Substitutions in an antibody against ribosomal protein uL13

An arginine on a helix of the target reaches toward a pair of acidic antibody side chains, at a site built from helices, strands and loops. The target is large ribosomal subunit protein uL13 from the Parcubacteria group, possibly just one domain of it. Every structure and binding outcome here comes from a model's prediction, and none from an experiment.

Target sequence: MQRSLVVETHTFDASREPLGRLATKVAVLLMGKHRPSFQRHQKQPVRVVVTRSDAVMLTGRKEQQKMYRRHSGYVGHLKEFTADWMREHDSRVMIREAVSGMLPKNRLRKQLMKQLEIHKGDAK

Starting antibody Fv: VH: QVQLVQSGAEVKKPGASVKVSCKASGYTFLFSDIHWVRQAPGQGLEWMGEIDALREITNYNEKFNTRVTMTRDTSTSTVYMELSSLRSEDTAVYYCVLVPTETTTKAEDYWGQGTTVTVSS VL: DIQLTQSPSFLSASVGDRVTITCSASTSLKYLEWYQQKPGKAPKLLIYTTSRLASGVPSRFSGSGSGTEFTLTISSLQPEDFATYYCHQEFSRTKTFGQGTKLEIK

Numbering runs sequentially along each chain. Antibody residues are labelled VH or VL, and all others belong to the target. The arginine is Arg21, and its partners are VH Asp33 and VH Glu50. Each step is compared with the parent sequence, the best design so far, which changes only when a variant improves on it.

The first step changes VH Phe31 to Leu in CDR-H1, and predicted affinity falls. Phenylalanine lies against target Lys25 and Leu29, with a backbone hydrogen bond to Lys25. Leucine retains only the Leu29 contact, so it probably covers this helix less well.

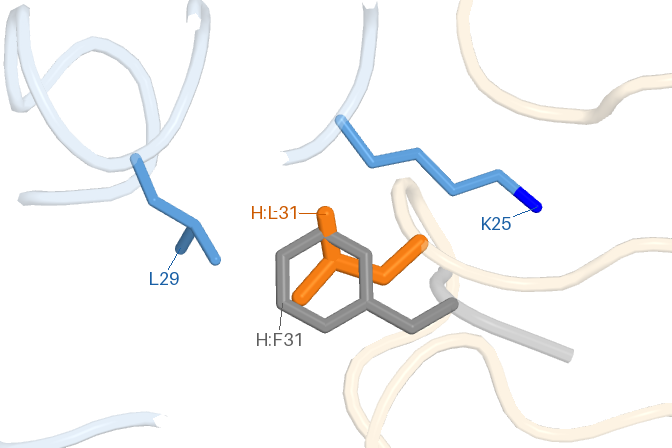
VH Phe31 to Leu beside target Lys25 and Leu29, with the old side chain gray, the new one orange and target residues blue. Each close-up shows one of several predicted models, with close polar atoms joined by dashes; some don't hold up in repeat predictions, and the text doesn't count them.

Combining VH Pro100 to Tyr with VL Arg52 to Gly gives a far poorer predicted binder. In the parent, the CDR-H3 proline makes a backbone hydrogen bond to target Arg16, and the CDR-L2 arginine forms a salt bridge with Asp122. The variant cannot be placed reliably, and neither substitution can be blamed alone.

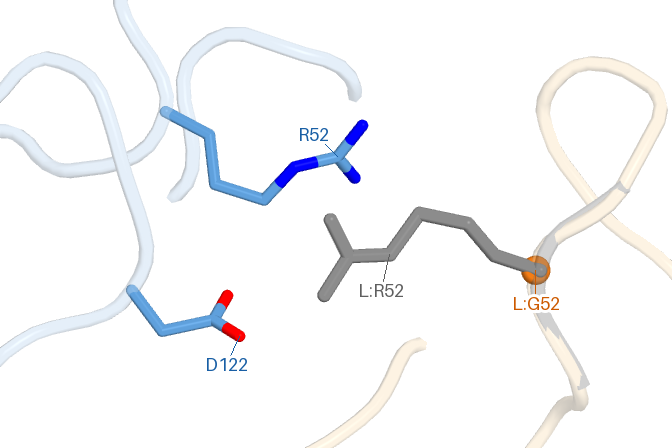
VL Arg52 to Gly, laid onto the parent's pose, with target Arg52 and Asp122.

With VH Pro100 to Trp and VH Thr103 to Ser, computed binding drops sharply. The parent's VH Thr103 pairs backbone to backbone with the target strand at Thr11, but the variant has no dependable binding geometry. Serine could in principle make the same bond, which casts suspicion on a second bulky ring at VH 100, without proving it responsible.

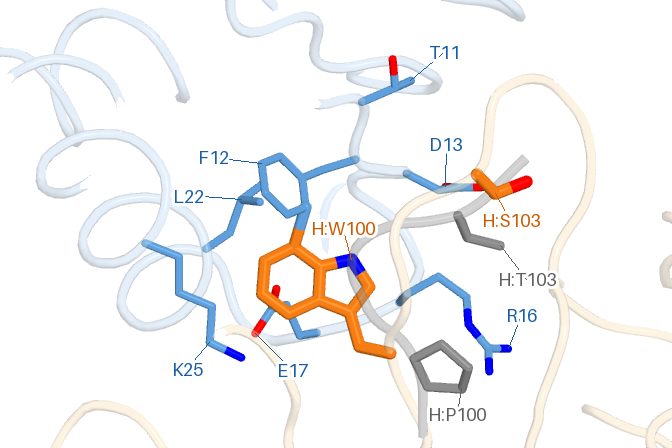
VH Pro100 to Trp and VH Thr103 to Ser, near target Thr11, Phe12, Asp13 and Arg16.

VL Glu90 to Ile, in CDR-L3, is expected to enhance affinity. Glutamate has no lasting contact with the target, whereas isoleucine rests against Met57, plausibly because a nonpolar side chain suits methionine better than a charge does. VL Tyr48 also comes against target Arg16 and VL Thr49 hydrogen bonds to target Arg52, although VH Phe31 loses its bond to Lys25. This variant becomes the parent sequence.

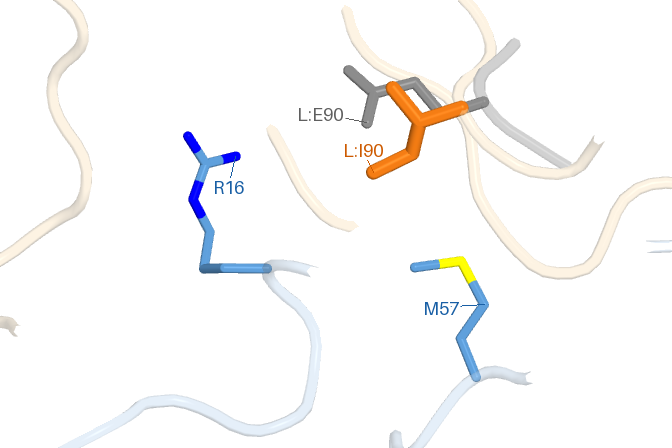
VL Glu90 to Ile, with target Arg16 and Met57.

The pairing of VH Phe31 to Tyr and VL Tyr48 to Arg is predicted to be severely damaging. The parent's rings touch target Leu29 and Arg16 respectively, while the variant's placement is uncertain. A hydroxyl beside leucine or a positive charge beside arginine could each be costly.

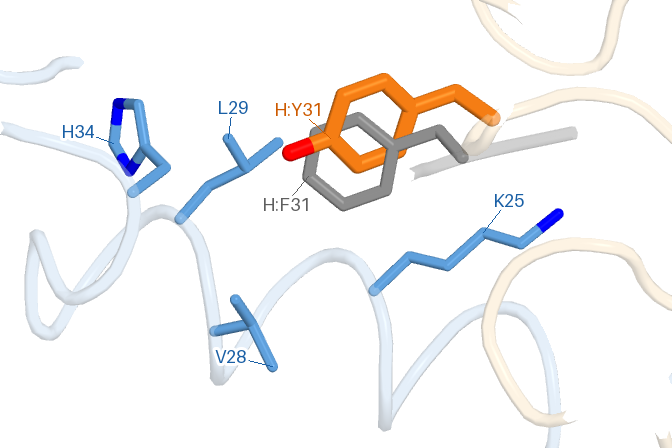
VH Phe31 to Tyr, with target Lys25, Val28, Leu29 and His34.

Next come VL Tyr48 to Ser and VL Arg52 to Thr, and predicted affinity falls. Serine at this framework position only grazes target Arg16, where the ring made a fuller contact. Threonine trades the salt bridge with Asp122 for a hydrogen bond, and VL Lys30 loses its salt bridge to Asp84. Uncovering Arg16 may matter, but the effects are not separated.

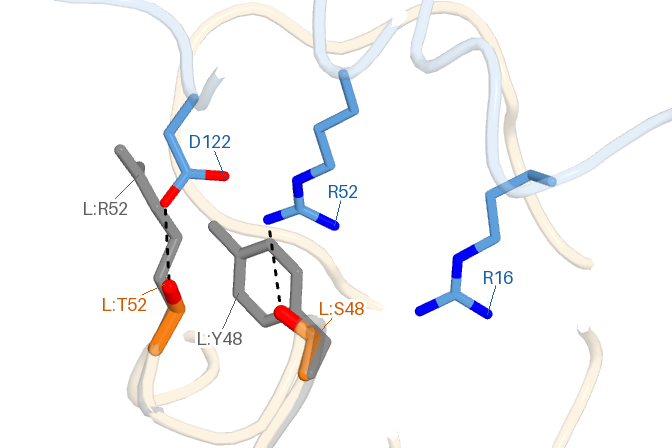
VL Tyr48 to Ser and VL Arg52 to Thr, with the old binder laid onto the new pose, beside target Arg16, Arg52 and Asp122.

VH Asp33 to Arg together with VL Tyr48 to Arg is expected to reduce affinity greatly. The CDR-H1 aspartate forms salt bridges with target Arg21 and Lys25, and the tyrosine meets Arg16. No trustworthy complex emerges for the variant. Both substitutions put positive charge where the target is already positive, so repulsion is a reasonable guess.

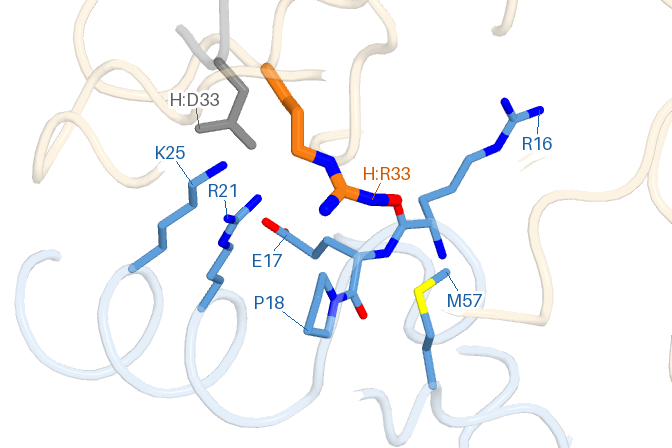
VH Asp33 to Arg, with target Glu17, Arg21 and Lys25.

Changing VL Phe91 to Arg in CDR-L3 yields a better predicted binder. Phenylalanine sits against target Gly60 and Glu63, with a backbone hydrogen bond to Gly60. Arginine instead hydrogen bonds to the backbone of Ala55 and Val56 and lies along Met57. Backbone carbonyls in a loop are good partners for its guanidinium group, which may outweigh the nearby positive charge of Arg87. The substitution joins the parent sequence.

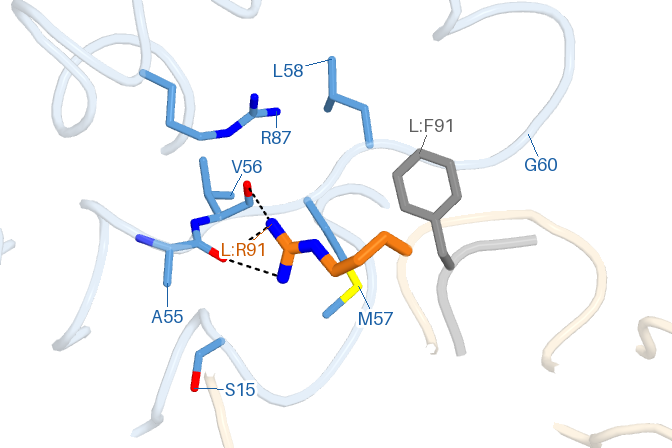
VL Phe91 to Arg, with target Ala55, Val56, Met57, Gly60 and Arg87.

VH Thr101 to Trp, in CDR-H3, is predicted to be tolerated, with no clear gain. Threonine touches target Phe12 and Glu17, while tryptophan reaches Phe12, Lys25 and Leu29. The antibody shifts, and VH Glu50 and VH Asp52 lose packing against Arg21, so gains and losses may cancel. The parent keeps threonine.

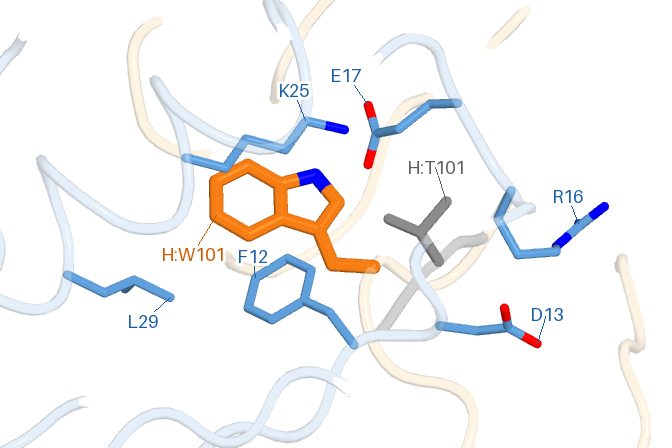
VH Thr101 to Trp, with target Phe12, Glu17, Lys25 and Leu29.

After VH Glu102 to Leu, computed binding stays about level. Glutamate hydrogen bonds to target His10 and leans on both His10 and Phe12, while leucine keeps only Phe12. The hydrogen bond appears dispensable, but the substitution is not retained.

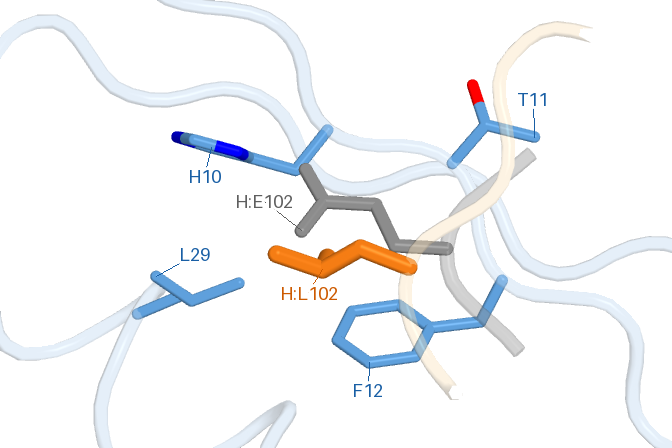
VH Glu102 to Leu, with target His10 and Phe12.

VL Thr49 to Tyr, in CDR-L2, makes a much poorer predicted binder. Threonine hydrogen bonds to target Arg52. Tyrosine still touches that residue and bonds to Asp13 and Ser15, but VL Tyr31 and VL Arg91 lose their hydrogen bonds to the backbone from Asp54 to Val56. The larger ring seems to win its own contacts at its neighbours' expense.

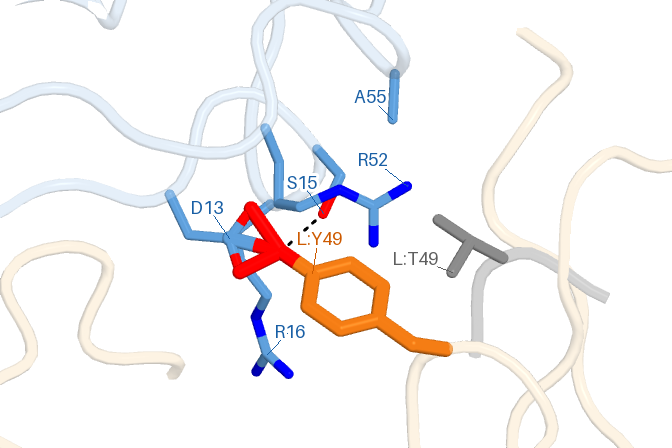
VL Thr49 to Tyr, with target Asp13, Ser15, Arg52 and Ala55.

When VH Asp33 to Pro is joined by VL Glu33 to Gln, predicted affinity falls steeply. Proline touches target Arg21 but cannot replace the salt bridges to Arg21 and Lys25. In CDR-L1, glutamine gives up the salt bridge to Arg16 and only brushes it. Removing negative charge opposite these basic residues is a likely cause, though each substitution's share is unknown.

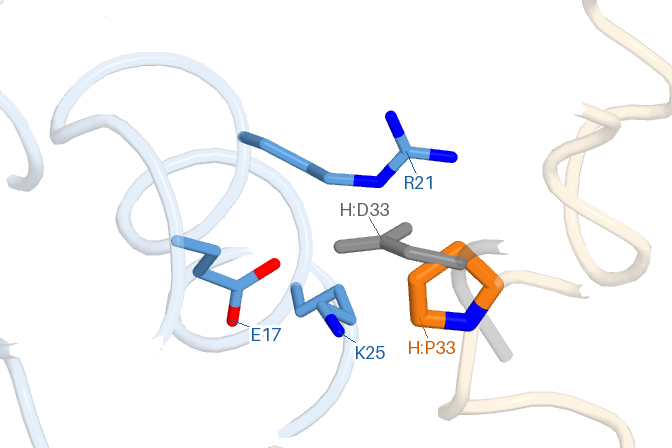
VH Asp33 to Pro, with target Glu17, Arg21 and Lys25.

VL Arg93 to Val, in CDR-L3, sends computed binding down. Arginine has just a glancing contact with target Gly60, and valine has no persistent one, which explains little. The effect may be indirect, since VL Tyr31 and VL Thr49 lose hydrogen bonds to target Asp54 and Arg52.

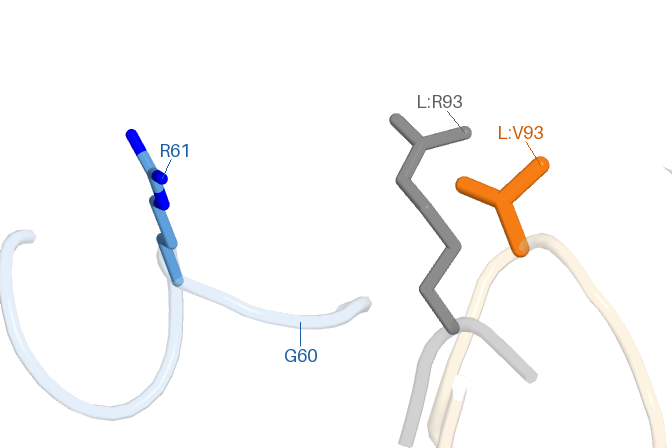
VL Arg93 to Val, with target Gly60 and Arg61.

VL Arg52 to Ser leaves predicted affinity essentially unchanged. Serine forfeits the salt bridge with target Asp122 but also removes a positive charge from beside target Arg52, and the two effects may balance. The parent stays as it is. This result hints that the earlier losses involving VL Arg52 owe more to the accompanying substitutions, although glycine and threonine need not behave like serine.

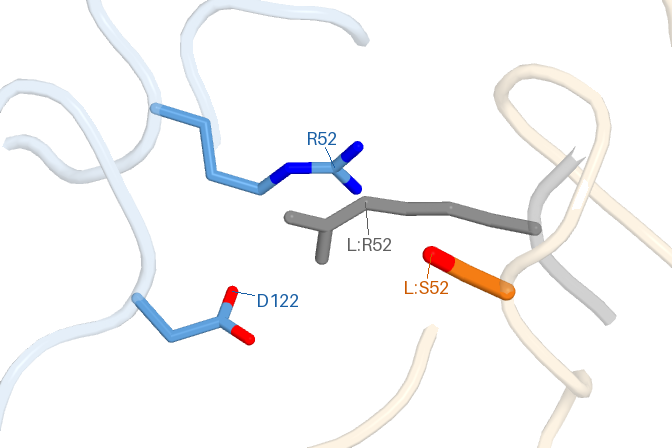
VL Arg52 to Ser, with target Arg52 and Asp122.

In CDR-H2, VH Ile51 to Leu is predicted to be neutral. Isoleucine skims target Arg21 and leucine makes no regular contact, as suits a conservative change at the margin of the interface. Isoleucine remains.

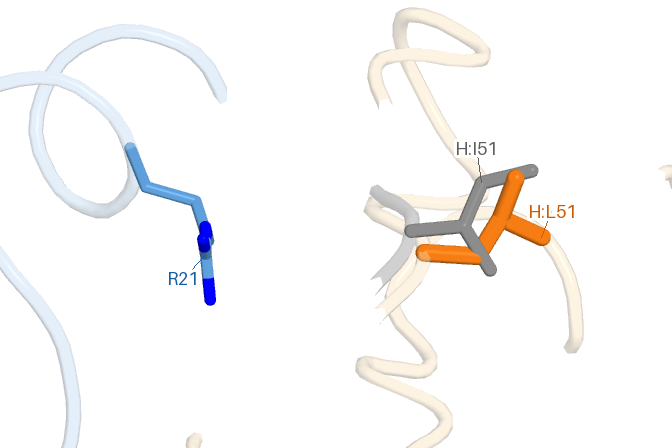
VH Ile51 to Leu, with target Arg21.

VH Pro100 to Ala combined with VL Ser92 to Met is predicted to be advantageous. Proline's slight contact with target Arg16 disappears, and methionine, in CDR-L3, lightly meets Gly60 where serine had no stable contact. Around them, VH Val99 and VL Tyr35 engage Arg16 and VH Asp33 packs against Arg21, while VH Ala107 leaves Arg16. The benefit may come from this rearrangement, and it cannot be assigned to either substitution. Both are kept.

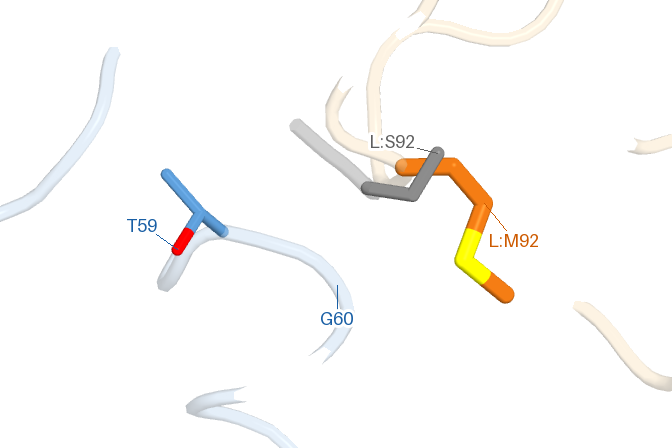
VL Ser92 to Met, with target Thr59 and Gly60.

That variant is the best overall and a far better predicted binder than the start, with a confidently modelled interface. It carries VH Pro100 to Ala, VL Glu90 to Ile, VL Phe91 to Arg and VL Ser92 to Met.

Final sequence: VH: QVQLVQSGAEVKKPGASVKVSCKASGYTFLFSDIHWVRQAPGQGLEWMGEIDALREITNYNEKFNTRVTMTRDTSTSTVYMELSSLRSEDTAVYYCVLVATETTTKAEDYWGQGTTVTVSS VL: DIQLTQSPSFLSASVGDRVTITCSASTSLKYLEWYQQKPGKAPKLLIYTTSRLASGVPSRFSGSGSGTEFTLTISSLQPEDFATYYCHQIRMRTKTFGQGTKLEIK

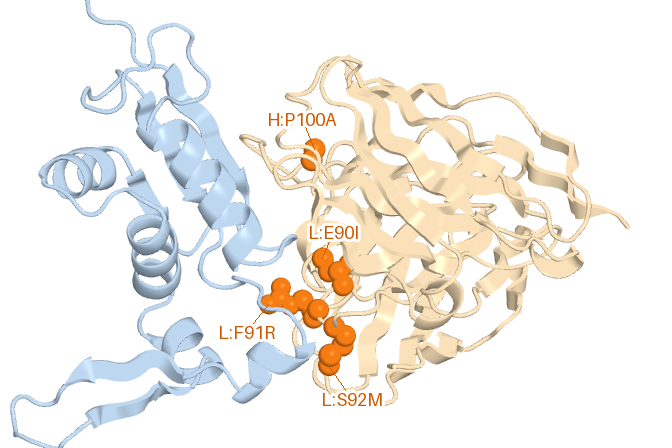
The final complex, with the target pale blue, the antibody pale orange and side chains that differ from the start as orange spheres.

The predictions favor an antibody that meets this target's basic residues with acids. VH Asp33 and VH Glu50 serve Arg21, with the aspartate also reaching Lys25. VL Glu33 and VH Asp109 serve Arg16, which is further enclosed by VL Tyr35, VL Tyr48 and VH Val99. Near Met57, the predictions prefer nonpolar isoleucine at VL 90, next to an arginine at VL 91 that bonds to the target's loop backbone. Phenylalanine at VH 31 covers the helix around Leu29, and the CDR-H3 backbone pairs with the strand at Thr11 and Asp13.

VH 51, VH 101, VH 102 and VL 52 each accept a substitution with little predicted change. The predictions argue against a large ring at VL 49 and against replacing VL Arg93 with valine. On the weaker evidence of paired substitutions, they also favor a small residue at VH 100, and disfavor removing acids or adding positive charge opposite Arg16, Arg21 and Lys25.